# Minibinder variants against V-type proton ATPase subunit d 1

Target, V-type proton ATPase subunit d 1 from Osteoglossocephalai (possibly a single domain): MPIFSELYFNVDNGYLEGLVRGFKAGILSQGDYLNLVQCETLEDLKLHLQSTDYGSFLANEASPLTVSVIDDKLKEKMVVEFRHMRNQSYEPLASFMDFITVFYAYVKLKEQECRNIVWIAECIAQRHRAKIDNYIPIF

Starting binder, 85 residues: MKRLRKLFGLDEKTLEEIIEILEDIGNQIIRQMLESVERSTKGKSPKVRKKAMKEARKKVKQQRKQQKIVKKLFRKDQKELKKRR

Modelled complex:
Amino acid sequence: MPIFSELYFNVDNGYLEGLVRGFKAGILSQGDYLNLVQCETLEDLKLHLQSTDYGSFLANEASPLTVSVIDDKLKEKMVVEFRHMRNQSYEPLASFMDFITVFYAYVKLKEQECRNIVWIAECIAQRHRAKIDNYIPIF
Amino acid sequence: MKRLRKLFGLDEKTLEEIIEILEDIGNQIIRQMLESVERSTKGKSPKVRKKAMKEARKKVKQQRKQQKIVKKLFRKDQKELKKRR
């Protein structure tokens, strides 16, 4: 069971609920994963990821793409997102404990999502299609 | 698949940056909480102001403890991943 589901149980203010909903909307859906596992090349994967919250994160990378490049850019994008959160203005909210818990959960969910993308990318690159759908579901 | 377990993971430098981001945000929230209590009790009796600030400081102490717990969870998770290689 995803740790994020357990943390939702105790969320109790409007700002934090909005933050959690924003994080959830940025997480890849089951439909997104069905599209990703059908990719035949890493260039196909790049194209499908462009329709997600990842956008054009691979746009400036030289062809041919490699799993190593995708891995590096996924880590970079995750860190940039977290830096963005530091620069946001935070109201004196009801509970820092709830924010800390949600932040931890979000980091863990994004880490697993990135592992899923790298798993799919490696299966594509190695033409190991029998196990391409063996990623760990988030939801 | 052993190779995939190595490809994506937070390295020590990245984890430290995430923890620093957490601390920066947490300190900002705590500072604003204390300032908000001081503003909301301005003009009230010294006894009311003292009680309100005492309650706010209790909340700050609890939130600092939670921050330490989450930091330990981040570091424990990294250690667990390395053990399963």
């Amino acid at each position: 069971m995803p740790i994020f589901s357990e943390l939702y149980f105790n969320v109790d203010n409007g700002y934090l609920e909005g933050l959690v909903r924003g994080f959830k909307a940025g997480i890849l859906s089951q439909g997104d994963y069905l599209n990703l596992v059908q990719c035949e090349t890493l260039e196909d994967l790049k194209l499908h990821l462009q329709s997600t919250d990842y956008g054009s994160f691979l746009a400036n990378e030289a062809s041919p793409l490699t799993v190593s490049v995708i891995d590096d850019k996924l880590k970079e994008k995750m860190v940039v997102e977290f830096r963005h959160m530091r620069n946001q203005s935070y109201e004196p909210l009801a509970s820092f404990m709830d924010f800390i818990t949600v932040f931890y959960a979000y980091v863990k969910l994004k880490e697993q999502e990135c592992r899923n993308i790298v798993w799919i990318a490696e299966c594509i690159a190695q033409r190991h299609r029998a196990k391409i759908d063996n990623y760990i579901p988030i939801f | 698949m052993k190779r995939l377990r190595k490809l994506f993971g937070l390295d020590e430098k990245t984890l430290e940056e995430i923890i620093e981001i957490l601390e920066d945000i947490g300190n900002q929230i705590i500072r604003q909480m204390l300032e908000s209590v001081e503003r909301s009790t301005k003009g009230k009796s010294p006894k009311v102001r003292k009680k309100a600030m005492k309650e706010a400081r209790k909340k700050v102490k609890q939130q600092r403890k939670q921050q330490k717990i989450v930091k330990k969870l981040f570091r424990k998770d990294q250690k667990e991943l390395k053990k399963r290689r």

The site is mostly helical. The binder's N-terminal loop lies against target K75, M78, R115 and V118. Binder helix 1 crosses target F82, R83, R86, F99 and F103, while helix 2 meets target F96, I100, Y104 and K108.

All structures and binding outcomes here are predictions, with no experimental affinities behind them. Each variant edits the binder and is compared with the parent sequence, the best design up to that point.

## 1. F8M, I25V, Q66F

Loop residue F8 sits among target L74, K75, M78, E111, C114, R115 and V118. I25 in helix 1 contacts target M85, R86, Y90 and F99, and Q66 in helix 2 meets target M97 and I100.

Predicted affinity decreases sharply, so the edits are dropped. No reliable bound structure emerges. Losing the ring at 8 or shortening 25 could loosen hydrophobic packing, but neither effect is isolated.

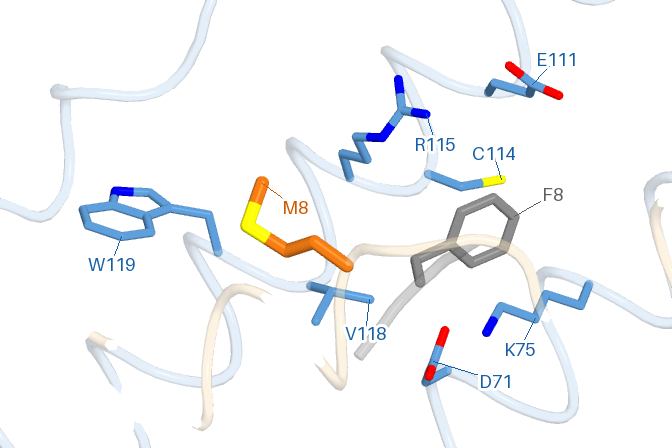
F8M near target K75, E111, R115 and V118, with the old side chain gray, the new one orange and target residues blue. Throughout, dashed lines are the polar contacts of just the one model drawn; only those that persist from model to model count as bonds in the text.

## 2. E17D

E17 in helix 1 forms a salt bridge with target R83. Shortening it is predicted to be neutral, and the parent sequence stays. D17 still makes the bridge, suggesting that either acid can reach the arginine.

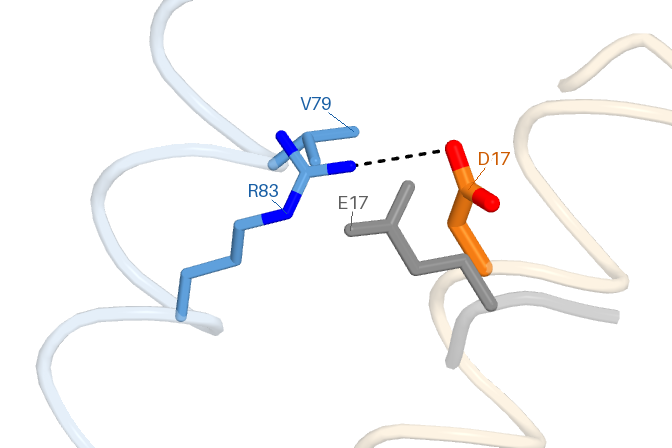
E17D beside target V79 and R83.

## 3. M1Y, I18D

The terminal M1 grazes target W119, while I18 in helix 1 rests on target F82, F103 and V107.

The pair is predicted to destabilize the complex severely and is discarded. The model cannot place this binder with confidence. Burying a charge against those nonpolar residues is the likelier cause, although M1Y is not tested separately.

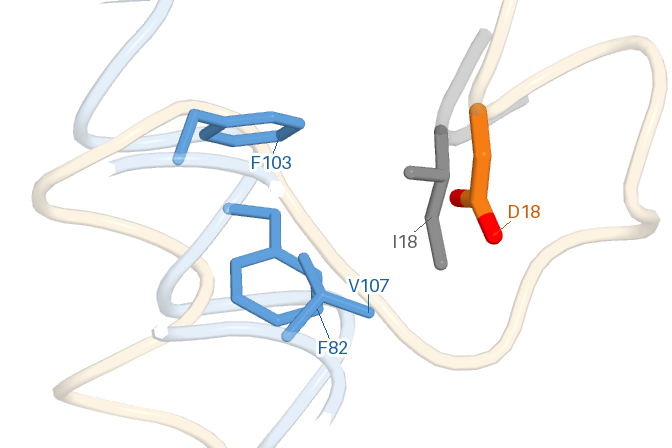
I18D with target F82, F103 and V107, the variant superimposed on the earlier design's pose.

## 4. E17W

This edit replaces the acid paired with target R83 by a large aromatic residue. It is predicted to weaken binding greatly and is not kept. The binding mode becomes uncertain. Since aspartate is tolerated, the lost charge, the added bulk or both are probably responsible.

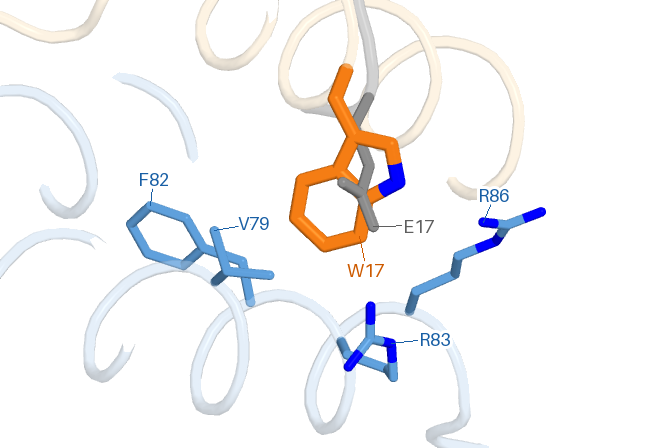
E17W among target V79, F82, R83 and R86.

## 5. F8Y, G26A, L81W

F8 occupies the pocket around target M78 and V118. G26 in helix 1 has no persistent contact, and L81 in helix 2 only brushes target E111 and R115.

Predicted affinity is essentially unchanged, and none of the edits is adopted. Binder Y8 keeps much of the pocket, gaining target D71 while losing L74, M78 and E111. A26 reaches target F96, and W81 lies on target R115. Tyrosine may be an adequate substitute, or gains and losses may cancel.

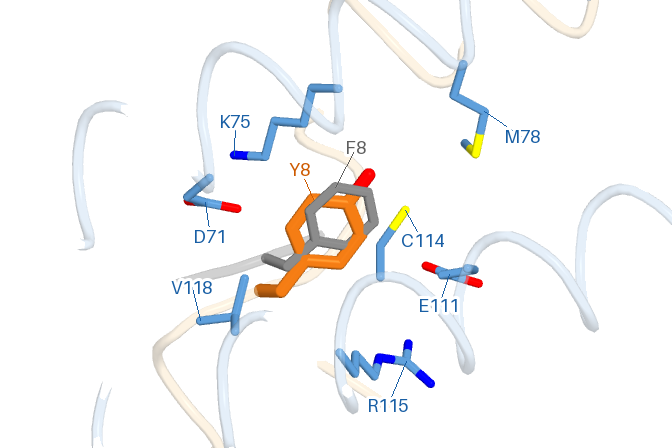
F8Y among target D71, K75, M78, R115 and V118.

## 6. S36T

S36 in helix 1 lies just within reach of target P92. The edit is expected neither to help nor to hurt, leaving the parent sequence in place. T36 makes no lasting contact, consistent with a peripheral position.

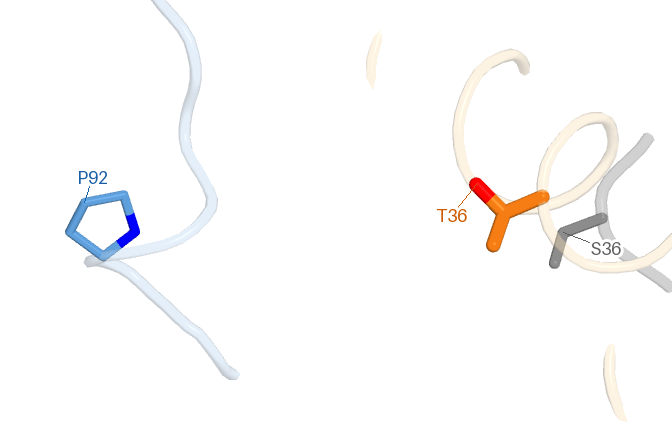
S36T near target P92.

## 7. L81E

L81 makes only glancing contact with target E111 and R115. Glutamate here is predicted to strengthen binding and joins the parent sequence.

E81 forms a salt bridge with target R115, though it also approaches the like-charged E111. The attraction apparently outweighs the repulsion. This charged edge seems to suit an acid better than leucine or tryptophan.

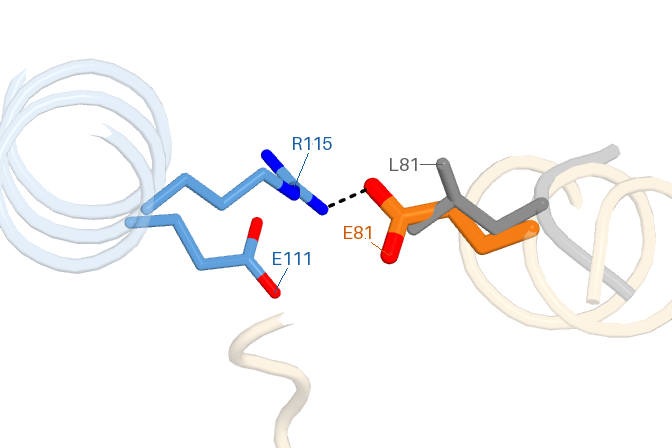
L81E with target E111 and R115.

## 8. F8Q, V60Y

F8 fills the pocket lined by target L74, M78 and V118, whereas V60 in helix 2 has no regular target partner.

Together the edits are predicted to be deleterious, and both are dropped. Q8 has only a backbone hydrogen bond with target K75, and Y60 finds no partner. The lost packing is the likely cost, which fits the acceptable showing of the tyrosine variant at 8.

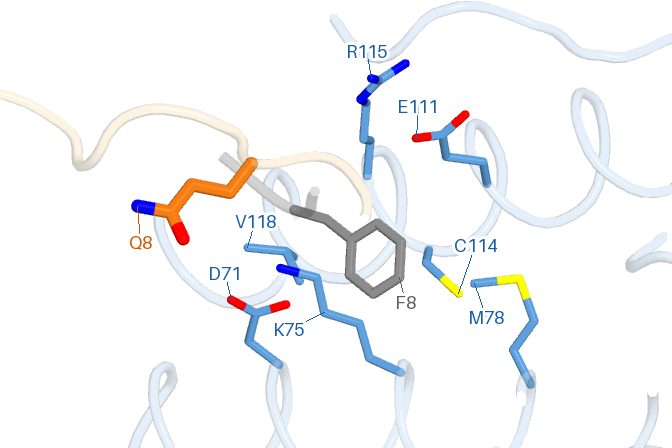
F8Q among target K75, M78, R115 and V118.

## 9. L73F

L73 in helix 2 leans on target Y104. Predicted affinity decreases with phenylalanine, so leucine stays.

F73 still meets target Y104, but binder Q66 loses target I100 and binder D77 loses its packing against target K108. The larger ring may nudge helix 2 away, at a cost that a regained hydrogen bond from binder Q28 to the target Y90 backbone does not repay.

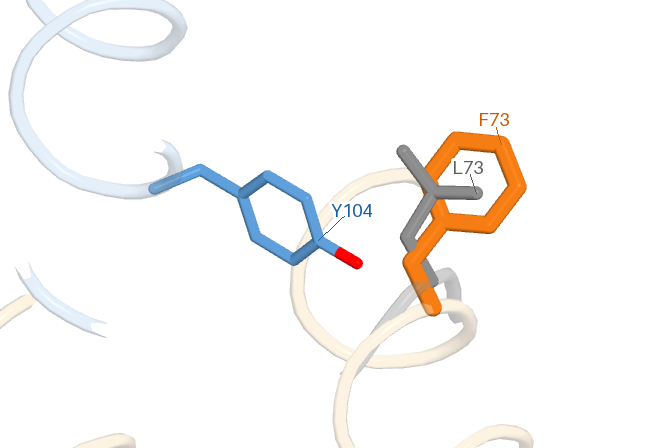
L73F against target Y104.

## 10. M1K, L4R, E81K

In the parent sequence, M1 has no stable contact, loop residue L4 touches target E122, Q126 and H128, and E81 pairs with target R115.

The combination is expected to hurt binding and is set aside. Neither K1 nor R4 engages the target. K81 bridges to target E111 but sits near the positive K108 and R115. Repulsion there and lost packing at 4 could both contribute.

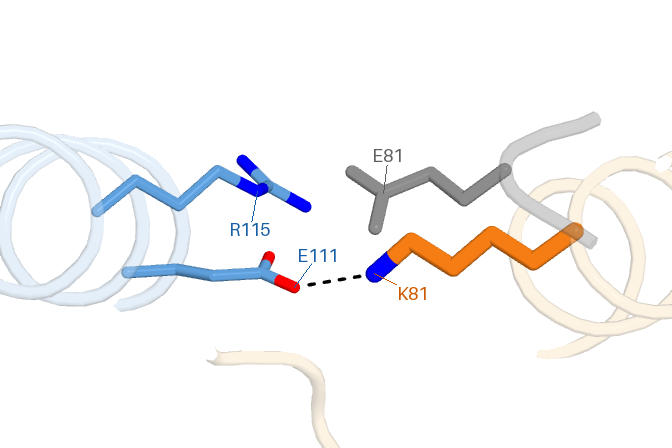
E81K with target E111 and R115.

## 11. D24L, I25D, Q66A

D24 in helix 1 forms a salt bridge with target R86. Its neighbor I25 contacts target M85, R86, Y90 and F99, and Q66 touches target I100.

These edits are predicted to weaken binding drastically, and the parent sequence is retained. No dependable pose is found. Removing an ion pair while putting a charge into a largely nonpolar patch is a plausible explanation, though the edits cannot be separated.

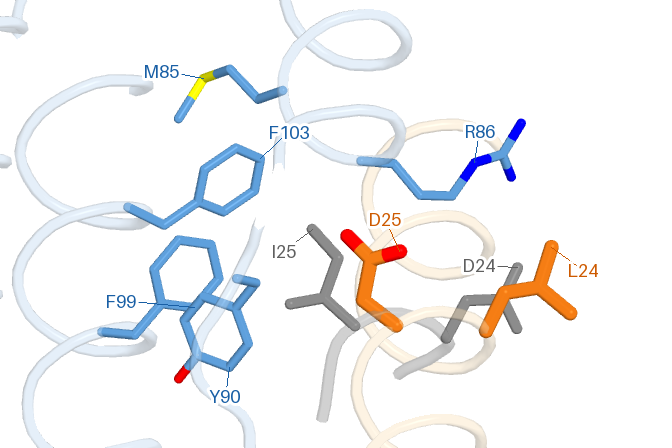
I25D and D24L near target M85, R86, Y90 and F99.

## 12. R5F, S40K, Q63M

R5 in the loop and S40 in helix 1 make no consistent target contacts. Q63 in helix 2 lies against target F96.

The set is predicted to stabilize the complex, and all three edits carry forward. F5 spreads across target W119, E122, C123, Q126 and H128. Binder K6 now engages target S68 and E122, while binder L4 leaves E122. K40 reaches target Y8, and M63 keeps target F96. The new aromatic packing is an appealing explanation, but its share is unknown.

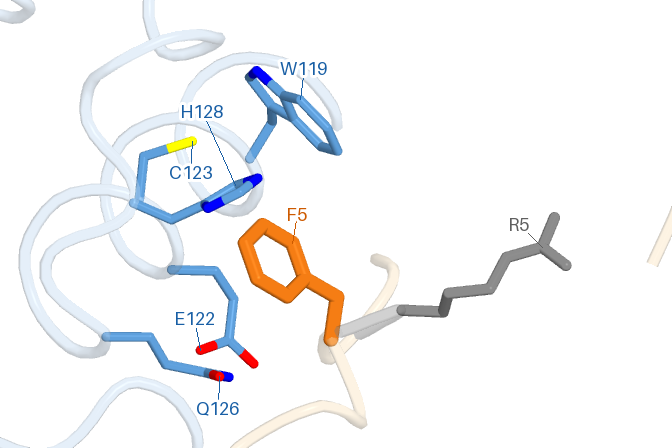
R5F with target W119, E122, C123, Q126 and H128.

## 13. K2E, F5H, F74M

In the loop, K2 touches target Q126 and F5 covers the patch around target W119. F74 in helix 2 contacts target Y104, V107 and K108.

Predicted affinity falls, so the edits are not retained. E2 and H5 are both disengaged, and binder K6 loses target S68 and E122. M74 keeps target Y104 and V107 but not K108. The loop may need a hydrophobic ring at 5 to stay seated, although all three edits remove contacts.

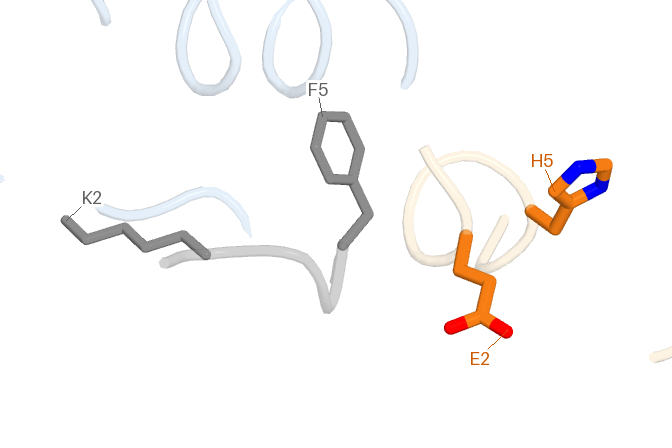
F5H and K2E, with the old binder overlaid on the new pose and no target residue near enough to draw.

## 14. I29L, A56Y

I29 in helix 1 contacts target Y90, F96 and F99, while A56 in helix 2 skims target F4.

The pair is predicted to be neutral and is not adopted. L29 keeps target Y90 and F96 but loses F99, and Y56 has no steady partner. Position 29 appears to accept either aliphatic shape.

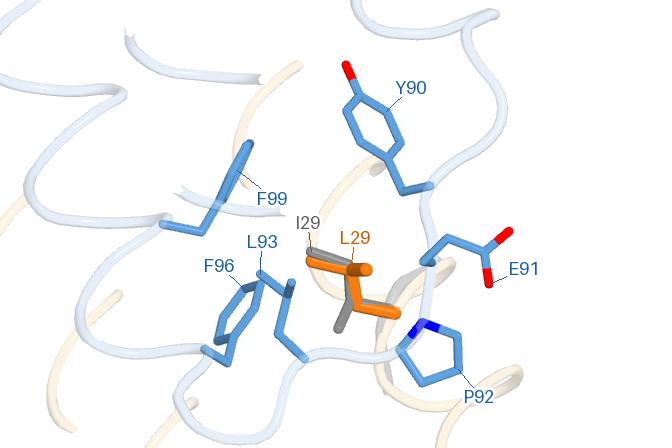
I29L near target Y90, F96 and F99.

## 15. G9V, I21A

Loop residue G9 makes a backbone hydrogen bond with target K75. I21 in helix 1 sits against target F82, R83 and R86.

The edits are predicted to be beneficial, and both enter the parent sequence. V9 preserves the hydrogen bond. A21 keeps target F82 and R86 and trades R83 for F103, while binder D11 and T14 gain packing on target K75 and M78, respectively. Alanine may let the helix settle closer, or valine may stiffen the loop; the contacts do not decide between these.

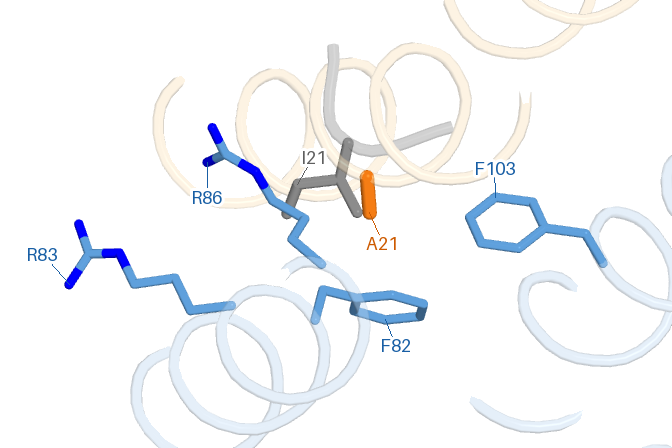
I21A among target F82, R83, R86 and F103.

## 16. Q66M

Q66 is now in marginal contact with target F96, M97 and I100. Predicted affinity holds about level, and glutamine stays. M66 settles onto target M97 and I100, so extra nonpolar contact here seems to add little.

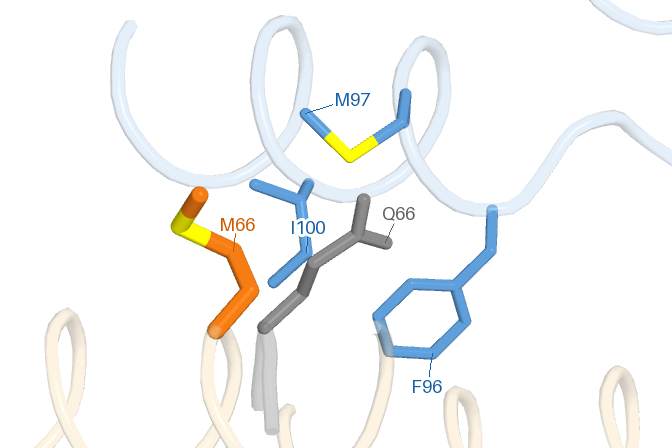
Q66M near target F96, M97 and I100.

## The resulting design and what the target favors

The best design is variant 15: MKRLFKLFVLDEKTLEEIIEALEDIGNQIIRQMLESVERKTKGKSPKVRKKAMKEARKKVKQMRKQQKIVKKLFRKDQKEEKKRR

It carries R5F, G9V, I21A, S40K, Q63M and L81E. Its interface is modelled with confidence, and it is predicted to bind far more strongly than the starting binder.

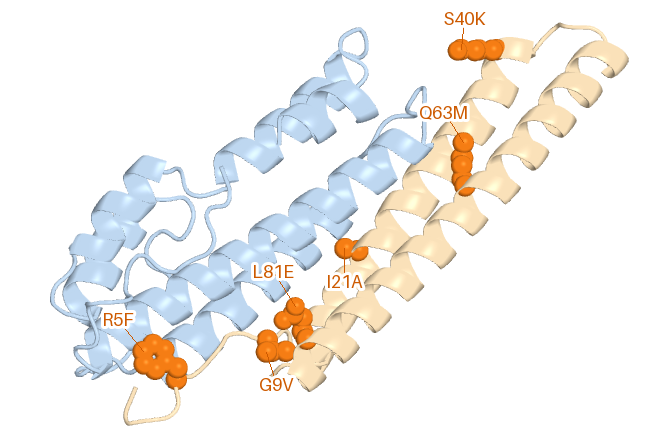
The final complex, with the target pale blue, the binder pale orange and side chains that differ from the start as orange spheres.

The predictions favor hydrophobic rings in the binder loop, at 5 beside target W119 and at 8 in the pocket around target M78 and V118. Along helix 1, they favor aliphatic residues at 18, 25 and 29 against the target's phenylalanines, with room for a small one at 21. On helix 2, L73 and F74 cover target Y104. Much of this evidence comes from combined edits.

Around that core, the predictions favor binder acids facing target bases: 17 with R83, 24 with R86 and 77 with K108. An acid at 81 is also predicted to help, although its bridge to target R115 is not among the final model's contacts.

The predictions argue against tryptophan at 17 and phenylalanine at 73. Less directly, they disfavor charges at 18 or 25, glutamine at 8, histidine at 5 and lysine at 81.